Side-chain preferences of a minibinder against a tetratricopeptide repeat protein

A tyrosine lies at the centre of this helical site, with leucines and an isoleucine nearby and charged residues around the rim. It belongs to the target, a tetratricopeptide repeat protein from Nostocaceae, possibly a single domain of it. All structures and binding outcomes described here are computed, and none is measured.

Target sequence: ARDSLGDYQGAIEDYNQAIKLEPNNAYHYNNRGYSRYKLGDYKGATKDYNEAIELNCNDAIIFNNRAMAREKLNDNEGAIKDYNRAIQIKPNYANSYKNKGQLYYGLNNRQDAILNYEQAANLYLNQGDLEQYQKAINKLKKLESPWWRL

Starting minibinder: MDTKEEQKKKLEKAFIELAGEVLAREARGEKLSPKEIKELAEVTAKKYGVDAVDLFFMAFYFLKGIRQ

Modelled complex:
């Protein structure tokens, strides 16, 4: 698909054709939803993710993606529920912990931001993703008390 | 003067070295305090030319994670 090349509009057109041919393939809706998300069509993205989930796709990535779109639509409660569902399905899915942490950080919920960033950091490091580990640690540094900064 | 990317790579190398030292001390039964981690981070940060506070937090959370 063209979404790996940054041509999200072209990717949507490709997935439209794929859906025409395979209307019960949850993956096609998830992928179109992601392309819509990248173009800022968060409502369209959410509708596509809903369809993917309705087709009995119990995939942590799809719930994580819907949570991200819901967050952009200021449905923070729905986003948290979807991040939690993604974590329930795949407890080692570091991205959902990271994204939950970012949401709590934006809500000034310091304690929950720290808890989720710590879990994400631990998972990223265990999985060899040092770049994401460092990013999570940078967030934790900003959230820690002043005595650590001295 | 390093670019952002060069500084990231230096910090990664410093962290790998420091994490190895922290792990070795933990394996020997040393109960590293946050102050001791900070002192190790300062020495290692000077060696690699990186920010000691950044390195400290990476090592601190590394140790916290392995103790869980």
């Amino acid at each position: 698909a063209r979404d790996s090349l940054g041509d999200y509009q072209g990717a949507i057109e490709d997935y439209n054709q794929a859906i025409k041919l395979e209307p019960n393939n949850a993956y096609h809706y998830n992928n179109r939803g992601y392309s819509r998300y990248k173009l800022g069509d968060y409502k369209g993205a959410t509708k596509d993710y809903n369809e993917a989930i309705e087709l009995n796709c119990n995939d942590a990535i799809i719930f994580n993606n819907r949570a991200m779109a819901r967050e952009k639509l200021n449905d923070n409660e729905g986003a948290i529920k979807d991040y939690n569902r993604a974590i329930q399905i795949k407890p080692n899915y570091a991205n959902s912990y990271k994204n939950k942490g970012q949401l709590y950080y934006g809500l000034n919920n310091r304690q929950d931001a720290i808890l989720n960033y710590e879990q994400a950091a631990n998972l990223y490091l265990n999985q060899g993703d040092l770049e994401q580990y460092q990013k999570a640690i940078n967030k934790l540094k900003k959230l820690e008390s002043p005595w650590w900064r001295l | 003067m390093d670019t952002k990317e060069e500084q990231k790579k230096k910090l990664e190398k410093a962290f790998i070295e420091l994490a190895g030292e922290v792990l070795a001390r933990e394996a020997r039964g040393e109960k590293l305090s946050p102050k001791e981690i900070k002192e190790l981070a300062e020495v290692t940060a000077k060696k690699y030319g990186v920010d000691a506070v950044d390195l400290f937090f990476m090592a601190f959370y590394f140790l916290k994670g392995i103790r869980q």

The binder has 68 residues, so every residue numbered above 100 is the target's. From its first helix, Phe15 rests against Leu125, Leu130 and the central Tyr133. Its third helix lays Met58, Tyr61 and Phe62 along the site, while Lys8, Asp54 and Lys64 pair with target charges. Each round modifies the current lead, initially this design, and is judged against it.

The first round changes phenylalanine 56 to asparagine, and the variant shows a predicted loss in affinity. Phe56, in the third helix, lies against the target's Trp148, whereas asparagine finds no lasting partner. The small amide probably cannot replace contact between aromatic rings.

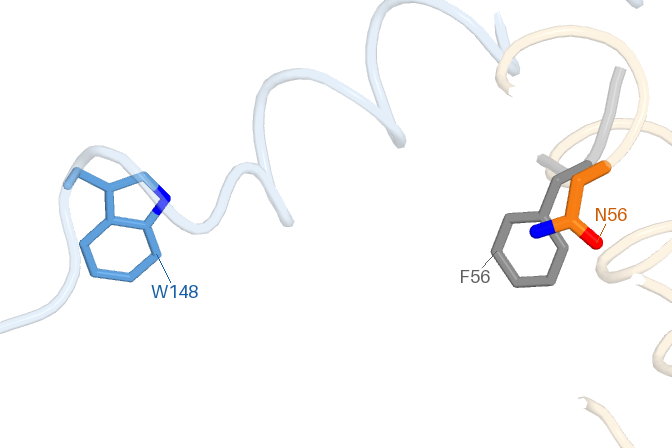
Phenylalanine 56 to asparagine beside Trp148, with the old side chain in gray, the new in orange and target residues in blue. Here and below, any dashes link polar atoms that lie close in one sampled model; the discussion ignores those that don't recur across predictions.

Once glycine 65 is changed to leucine, the binder is expected to grip far more loosely than the current lead. Gly65, late in the third helix, only grazes Asn122. Leucine reaches that residue, but Met58 loses contact with Ile137, suggesting that the branched side chain disturbs how the helix sits.

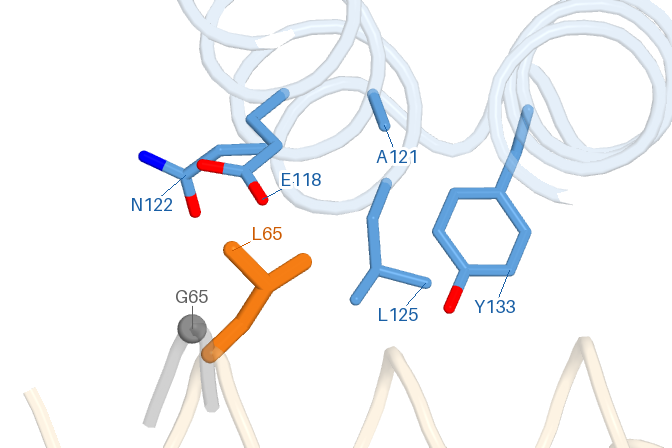
Glycine 65 to leucine among Glu118, Ala121, Asn122, Leu125 and Tyr133.

Given glycine 65 to aspartate, the model expects greatly diminished binding. No reliable complex emerges, so the new contacts are unknown. A carboxylate here could be repelled by Glu118 and would be costly to bury.

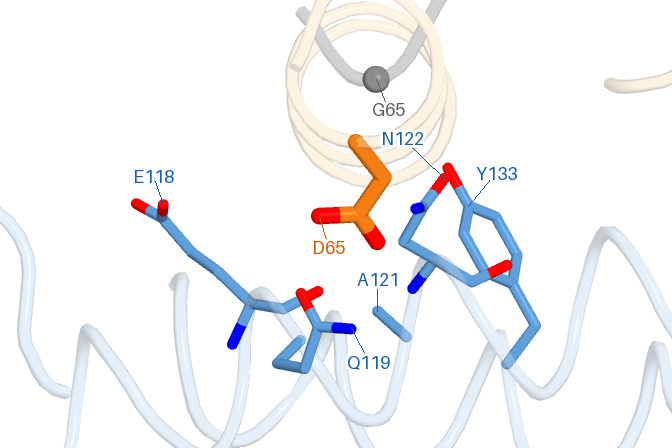
Glycine 65 to aspartate, overlaid on the earlier pose near Glu118, Asn122 and Tyr133.

Changing lysine 8 to isoleucine together with lysine 64 to leucine brings a large predicted loss. The lysines form salt bridges with Glu131 and Glu118, respectively, which hydrocarbon side chains cannot do. The binder's placement becomes uncertain, and this round cannot apportion the blame.

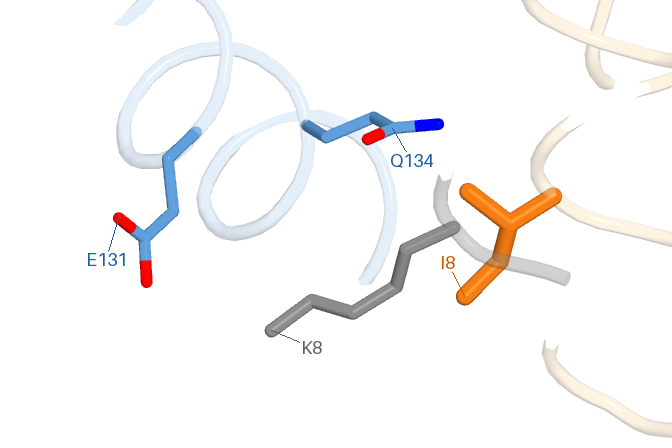
Lysine 8 to isoleucine near Glu131 and Gln134.

The variant combining valine 53 to glutamine with lysine 64 to glutamate also shows a large computed loss in affinity. Val53, in the third helix, merely brushes Lys141, while the other substitution puts a negative charge where Glu118 had a positive partner. Repulsion is plausible, but the complex is too uncertain to confirm it or to separate the substitutions.

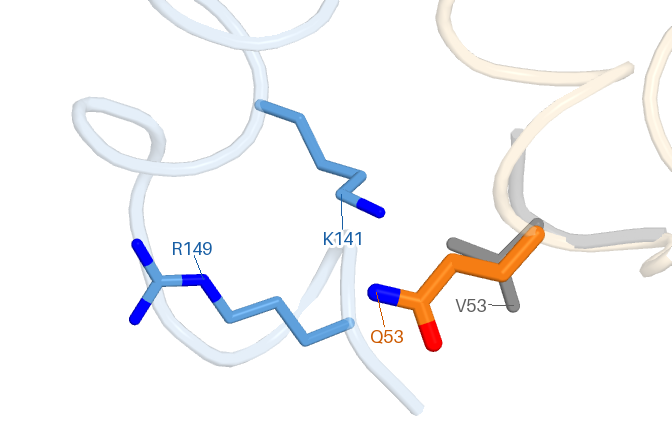
Valine 53 to glutamine, overlaid on the earlier pose near Lys141 and Arg149.

With leucine 11 to glutamate and methionine 58 to glutamine, the predicted grip is far looser. Leu11, in the first helix, lightly touches Gln134, and Met58 nestles among Tyr133, Gln134 and Ile137. No dependable binding arrangement remains, perhaps because both substitutions bring polar groups into a largely nonpolar contact.

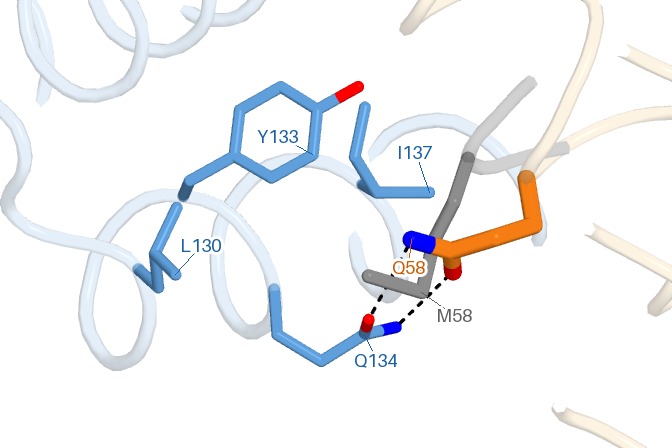
Methionine 58 to glutamine among Leu130, Tyr133, Gln134 and Ile137.

For phenylalanine 15 to proline, the model expects much weaker binding. The ring covering Leu125, Leu130 and Tyr133 is gone, and the binder cannot be placed with confidence. Proline also lacks the backbone hydrogen that a helix needs, so both packing and fold may suffer.

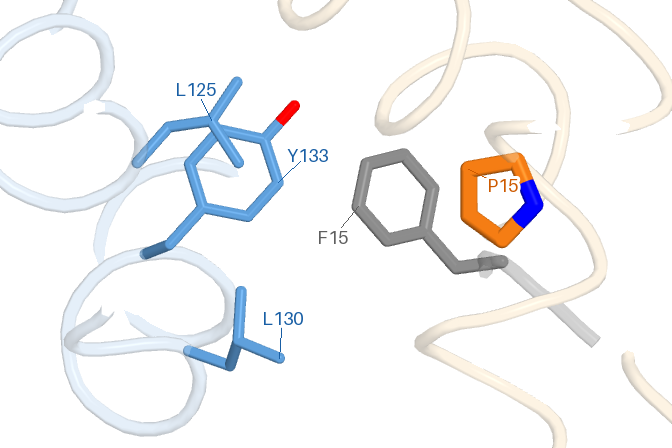
Phenylalanine 15 to proline facing Leu125, Leu130 and Tyr133.

Glutamate 12 to glutamine, made with valine 50 to alanine, gives a predicted gain in affinity. In the first helix, Gln12 keeps the glutamate's contact with Leu130 and adds a hydrogen bond to Gln134. Elsewhere, Tyr61 gains packing against Glu144. Loop position 50 has no persistent target contact in either form. Removing a negative charge near Glu131 may help, although neither substitution is tested alone. Both are carried into the new lead.

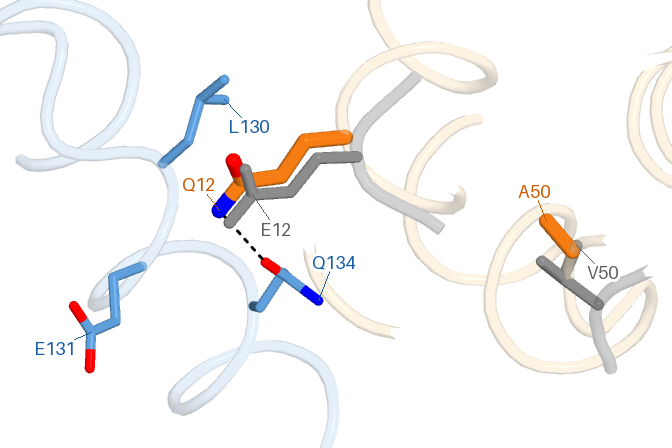
Glutamate 12 to glutamine and valine 50 to alanine, with the target's Leu130, Glu131 and Gln134.

The next variant, aspartate 54 to asparagine, shows a modelled loss in affinity. The salt bridge from the third helix to Lys141 becomes a neutral hydrogen bond. Because the two side chains are nearly the same shape, the missing charge is the likely cause.

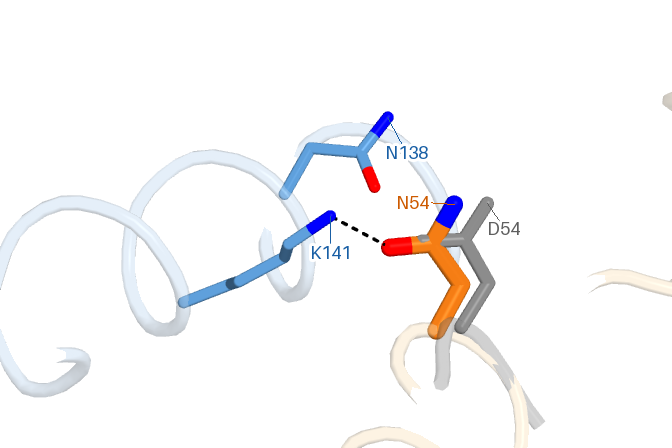
Aspartate 54 to asparagine near Asn138 and Lys141.

Once phenylalanine 62 becomes tyrosine, the binder is predicted to hold about as tightly as the current lead. Either residue packs against Leu125 and keeps a backbone hydrogen bond with Tyr133. The added hydroxyl seems tolerated but gains no partner, and the lead retains phenylalanine.

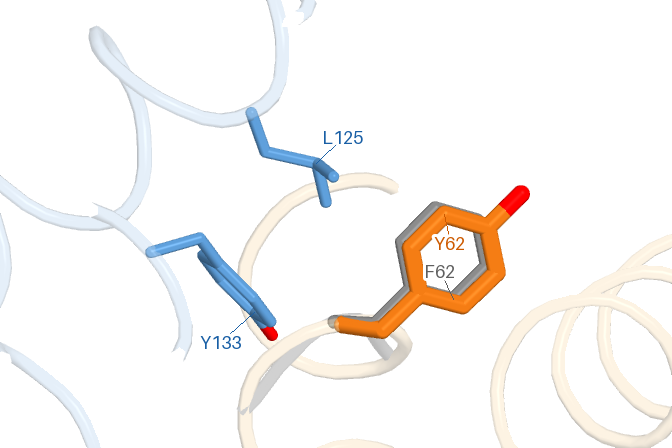
Phenylalanine 62 to tyrosine beside Leu125 and Tyr133.

Given lysine 64 to phenylalanine, expected binding is sharply diminished. The ring cannot supply the charge that pairs with Glu118, and the model finds no convincing way to dock the variant.

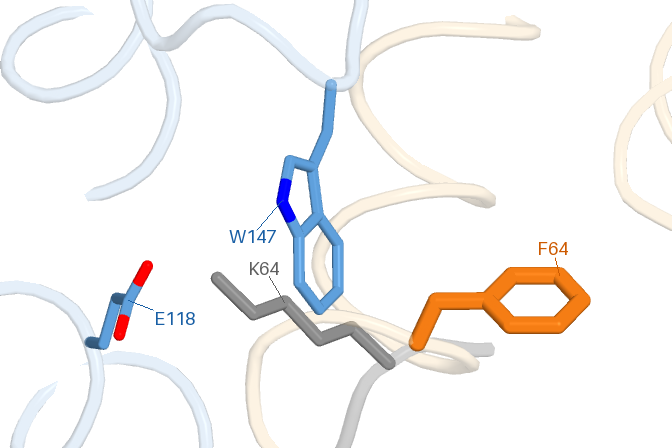
Lysine 64 to phenylalanine near Glu118 and Trp147.

Phenylalanine 57 to tyrosine, combined with methionine 58 to phenylalanine, yields a large predicted loss. Position 57, in the third helix, still lies against Lys141 and Trp148, and position 58 keeps its partners, including the backbone hydrogen bond with Tyr133. Phe56 even picks up Trp147. The contacts therefore do not explain the result, though a rigid ring may fit less well than flexible methionine.

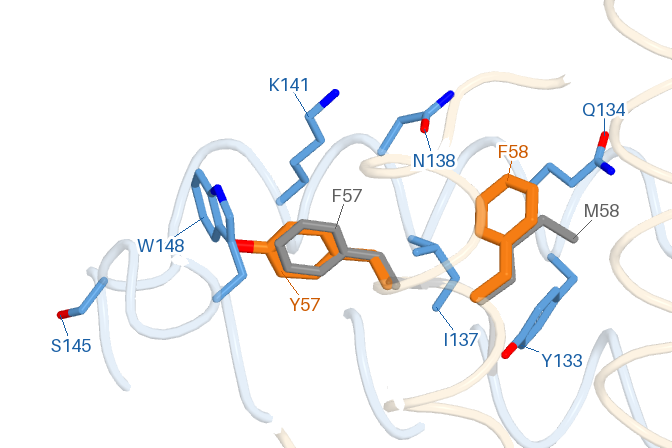
Phenylalanine 57 to tyrosine and methionine 58 to phenylalanine, with Tyr133, Gln134, Ile137, Lys141 and Trp148.

The variant isoleucine 16 to leucine shows essentially no change in computed affinity. Both isomers reach Leu130 from the first helix, so the position of the branch appears to matter little. The lead keeps isoleucine.

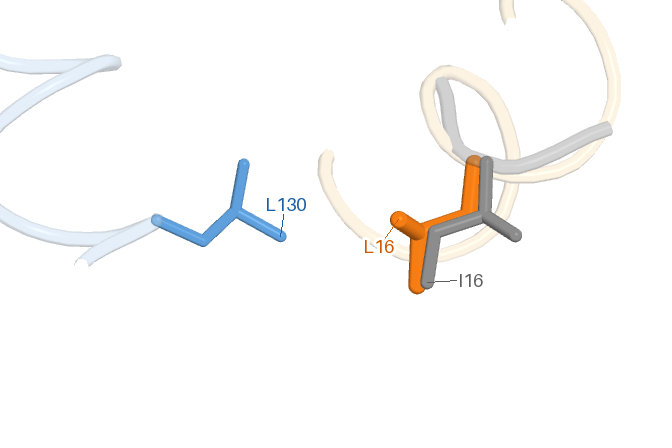
Isoleucine 16 to leucine against Leu130.

With lysine 64 to leucine made alone, the binder is expected to grip far more loosely. The salt bridge with Glu118 disappears, and leucine makes no stable contact in its place. This substitution is thus harmful even with Lys8 intact, and every replacement tried at position 64 is consistent with a need for positive charge.

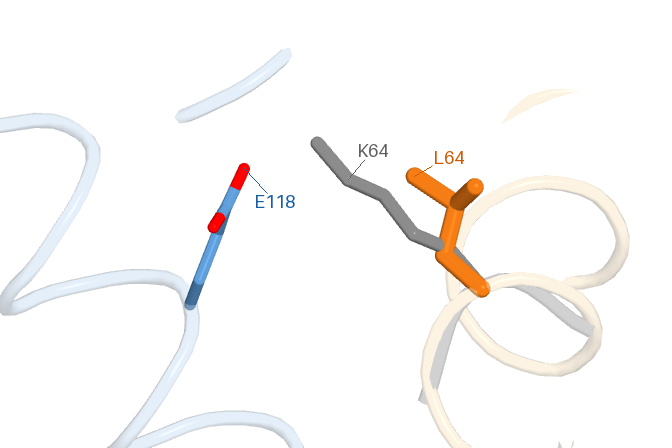
Lysine 64 to leucine opposite Glu118.

Given phenylalanine 57 to lysine and methionine 58 to valine, the model expects greatly reduced binding and offers no trustworthy complex. Lysine puts a like charge where a ring lay against Lys141, and valine is shorter than methionine and less suited to a helix. Either substitution could be responsible.

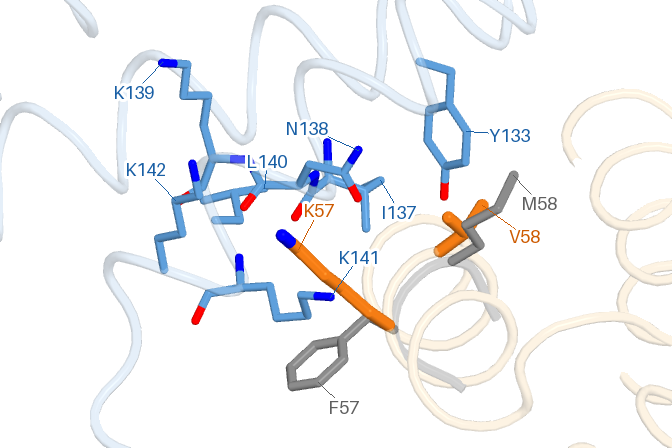
Phenylalanine 57 to lysine and methionine 58 to valine, overlaid on the earlier pose near Tyr133, Ile137 and Lys141.

Glycine 65 to phenylalanine produces a predicted gain in affinity and is carried forward. Where glycine scarcely reached Asn122, the ring packs against Glu118, Ala121, Asn122 and Tyr133, although Tyr61 gives up its packing against Glu144. Since leucine and aspartate fared so poorly here, albeit on the earlier lead, the advantage probably comes from a flat aromatic shape that fits this patch, and not simply from filling space.

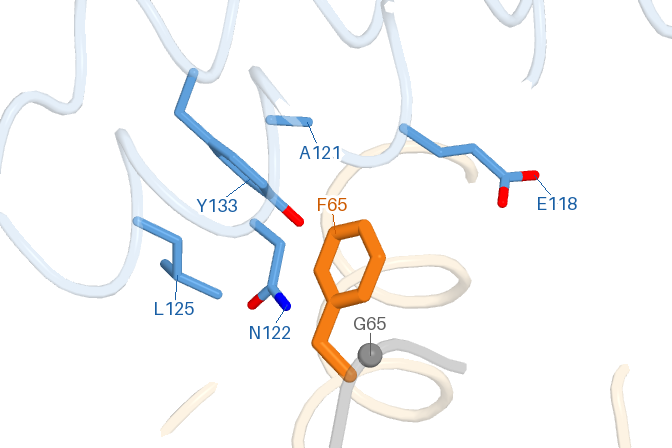
Glycine 65 to phenylalanine among Glu118, Ala121, Asn122, Leu125 and Tyr133.

The best design overall carries glutamate 12 to glutamine, valine 50 to alanine and glycine 65 to phenylalanine. It is predicted to bind better than the starting design, through a confidently modelled interface. In this complex Gln12 still touches Leu130, but its hydrogen bond to Gln134 no longer appears.

Final minibinder: MDTKEEQKKKLQKAFIELAGEVLAREARGEKLSPKEIKELAEVTAKKYGADAVDLFFMAFYFLKFIRQ

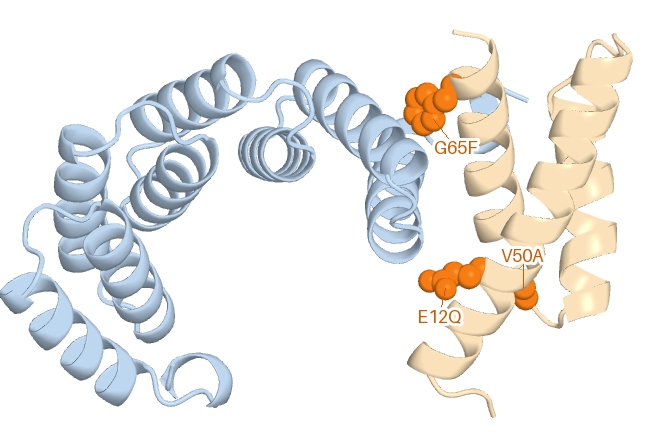
The whole final complex, with the target in pale blue, the binder in pale orange and side chains that differ from the start as orange spheres.

The predictions favor a binder that surrounds the target's Tyr133 and its neighbours with large, mostly nonpolar side chains: Phe15, Met58, an aromatic ring at 62 and Phe65. Tyr61, never varied, extends this surface over Ile137 and Leu140 and hydrogen-bonds to Glu144. Position 16 accepts leucine or isoleucine, and position 56 prefers phenylalanine to asparagine, although its Trp148 contact is absent from the final complex. Phe57 and Met58 are best retained, with the caveat that they were changed only in combinations.

At the rim, the predictions favor complementary charges, above all Lys64 against Glu118 and also Asp54 against Lys141. Lys8 pairs with Glu131, but its separate contribution is unresolved, as is that of the neutral Gln12 adopted alongside Ala50. The changes to avoid are removing the charge at 54 or 64, placing proline at 15, and putting leucine or aspartate at 65, where phenylalanine is the only replacement tried that improves predicted binding.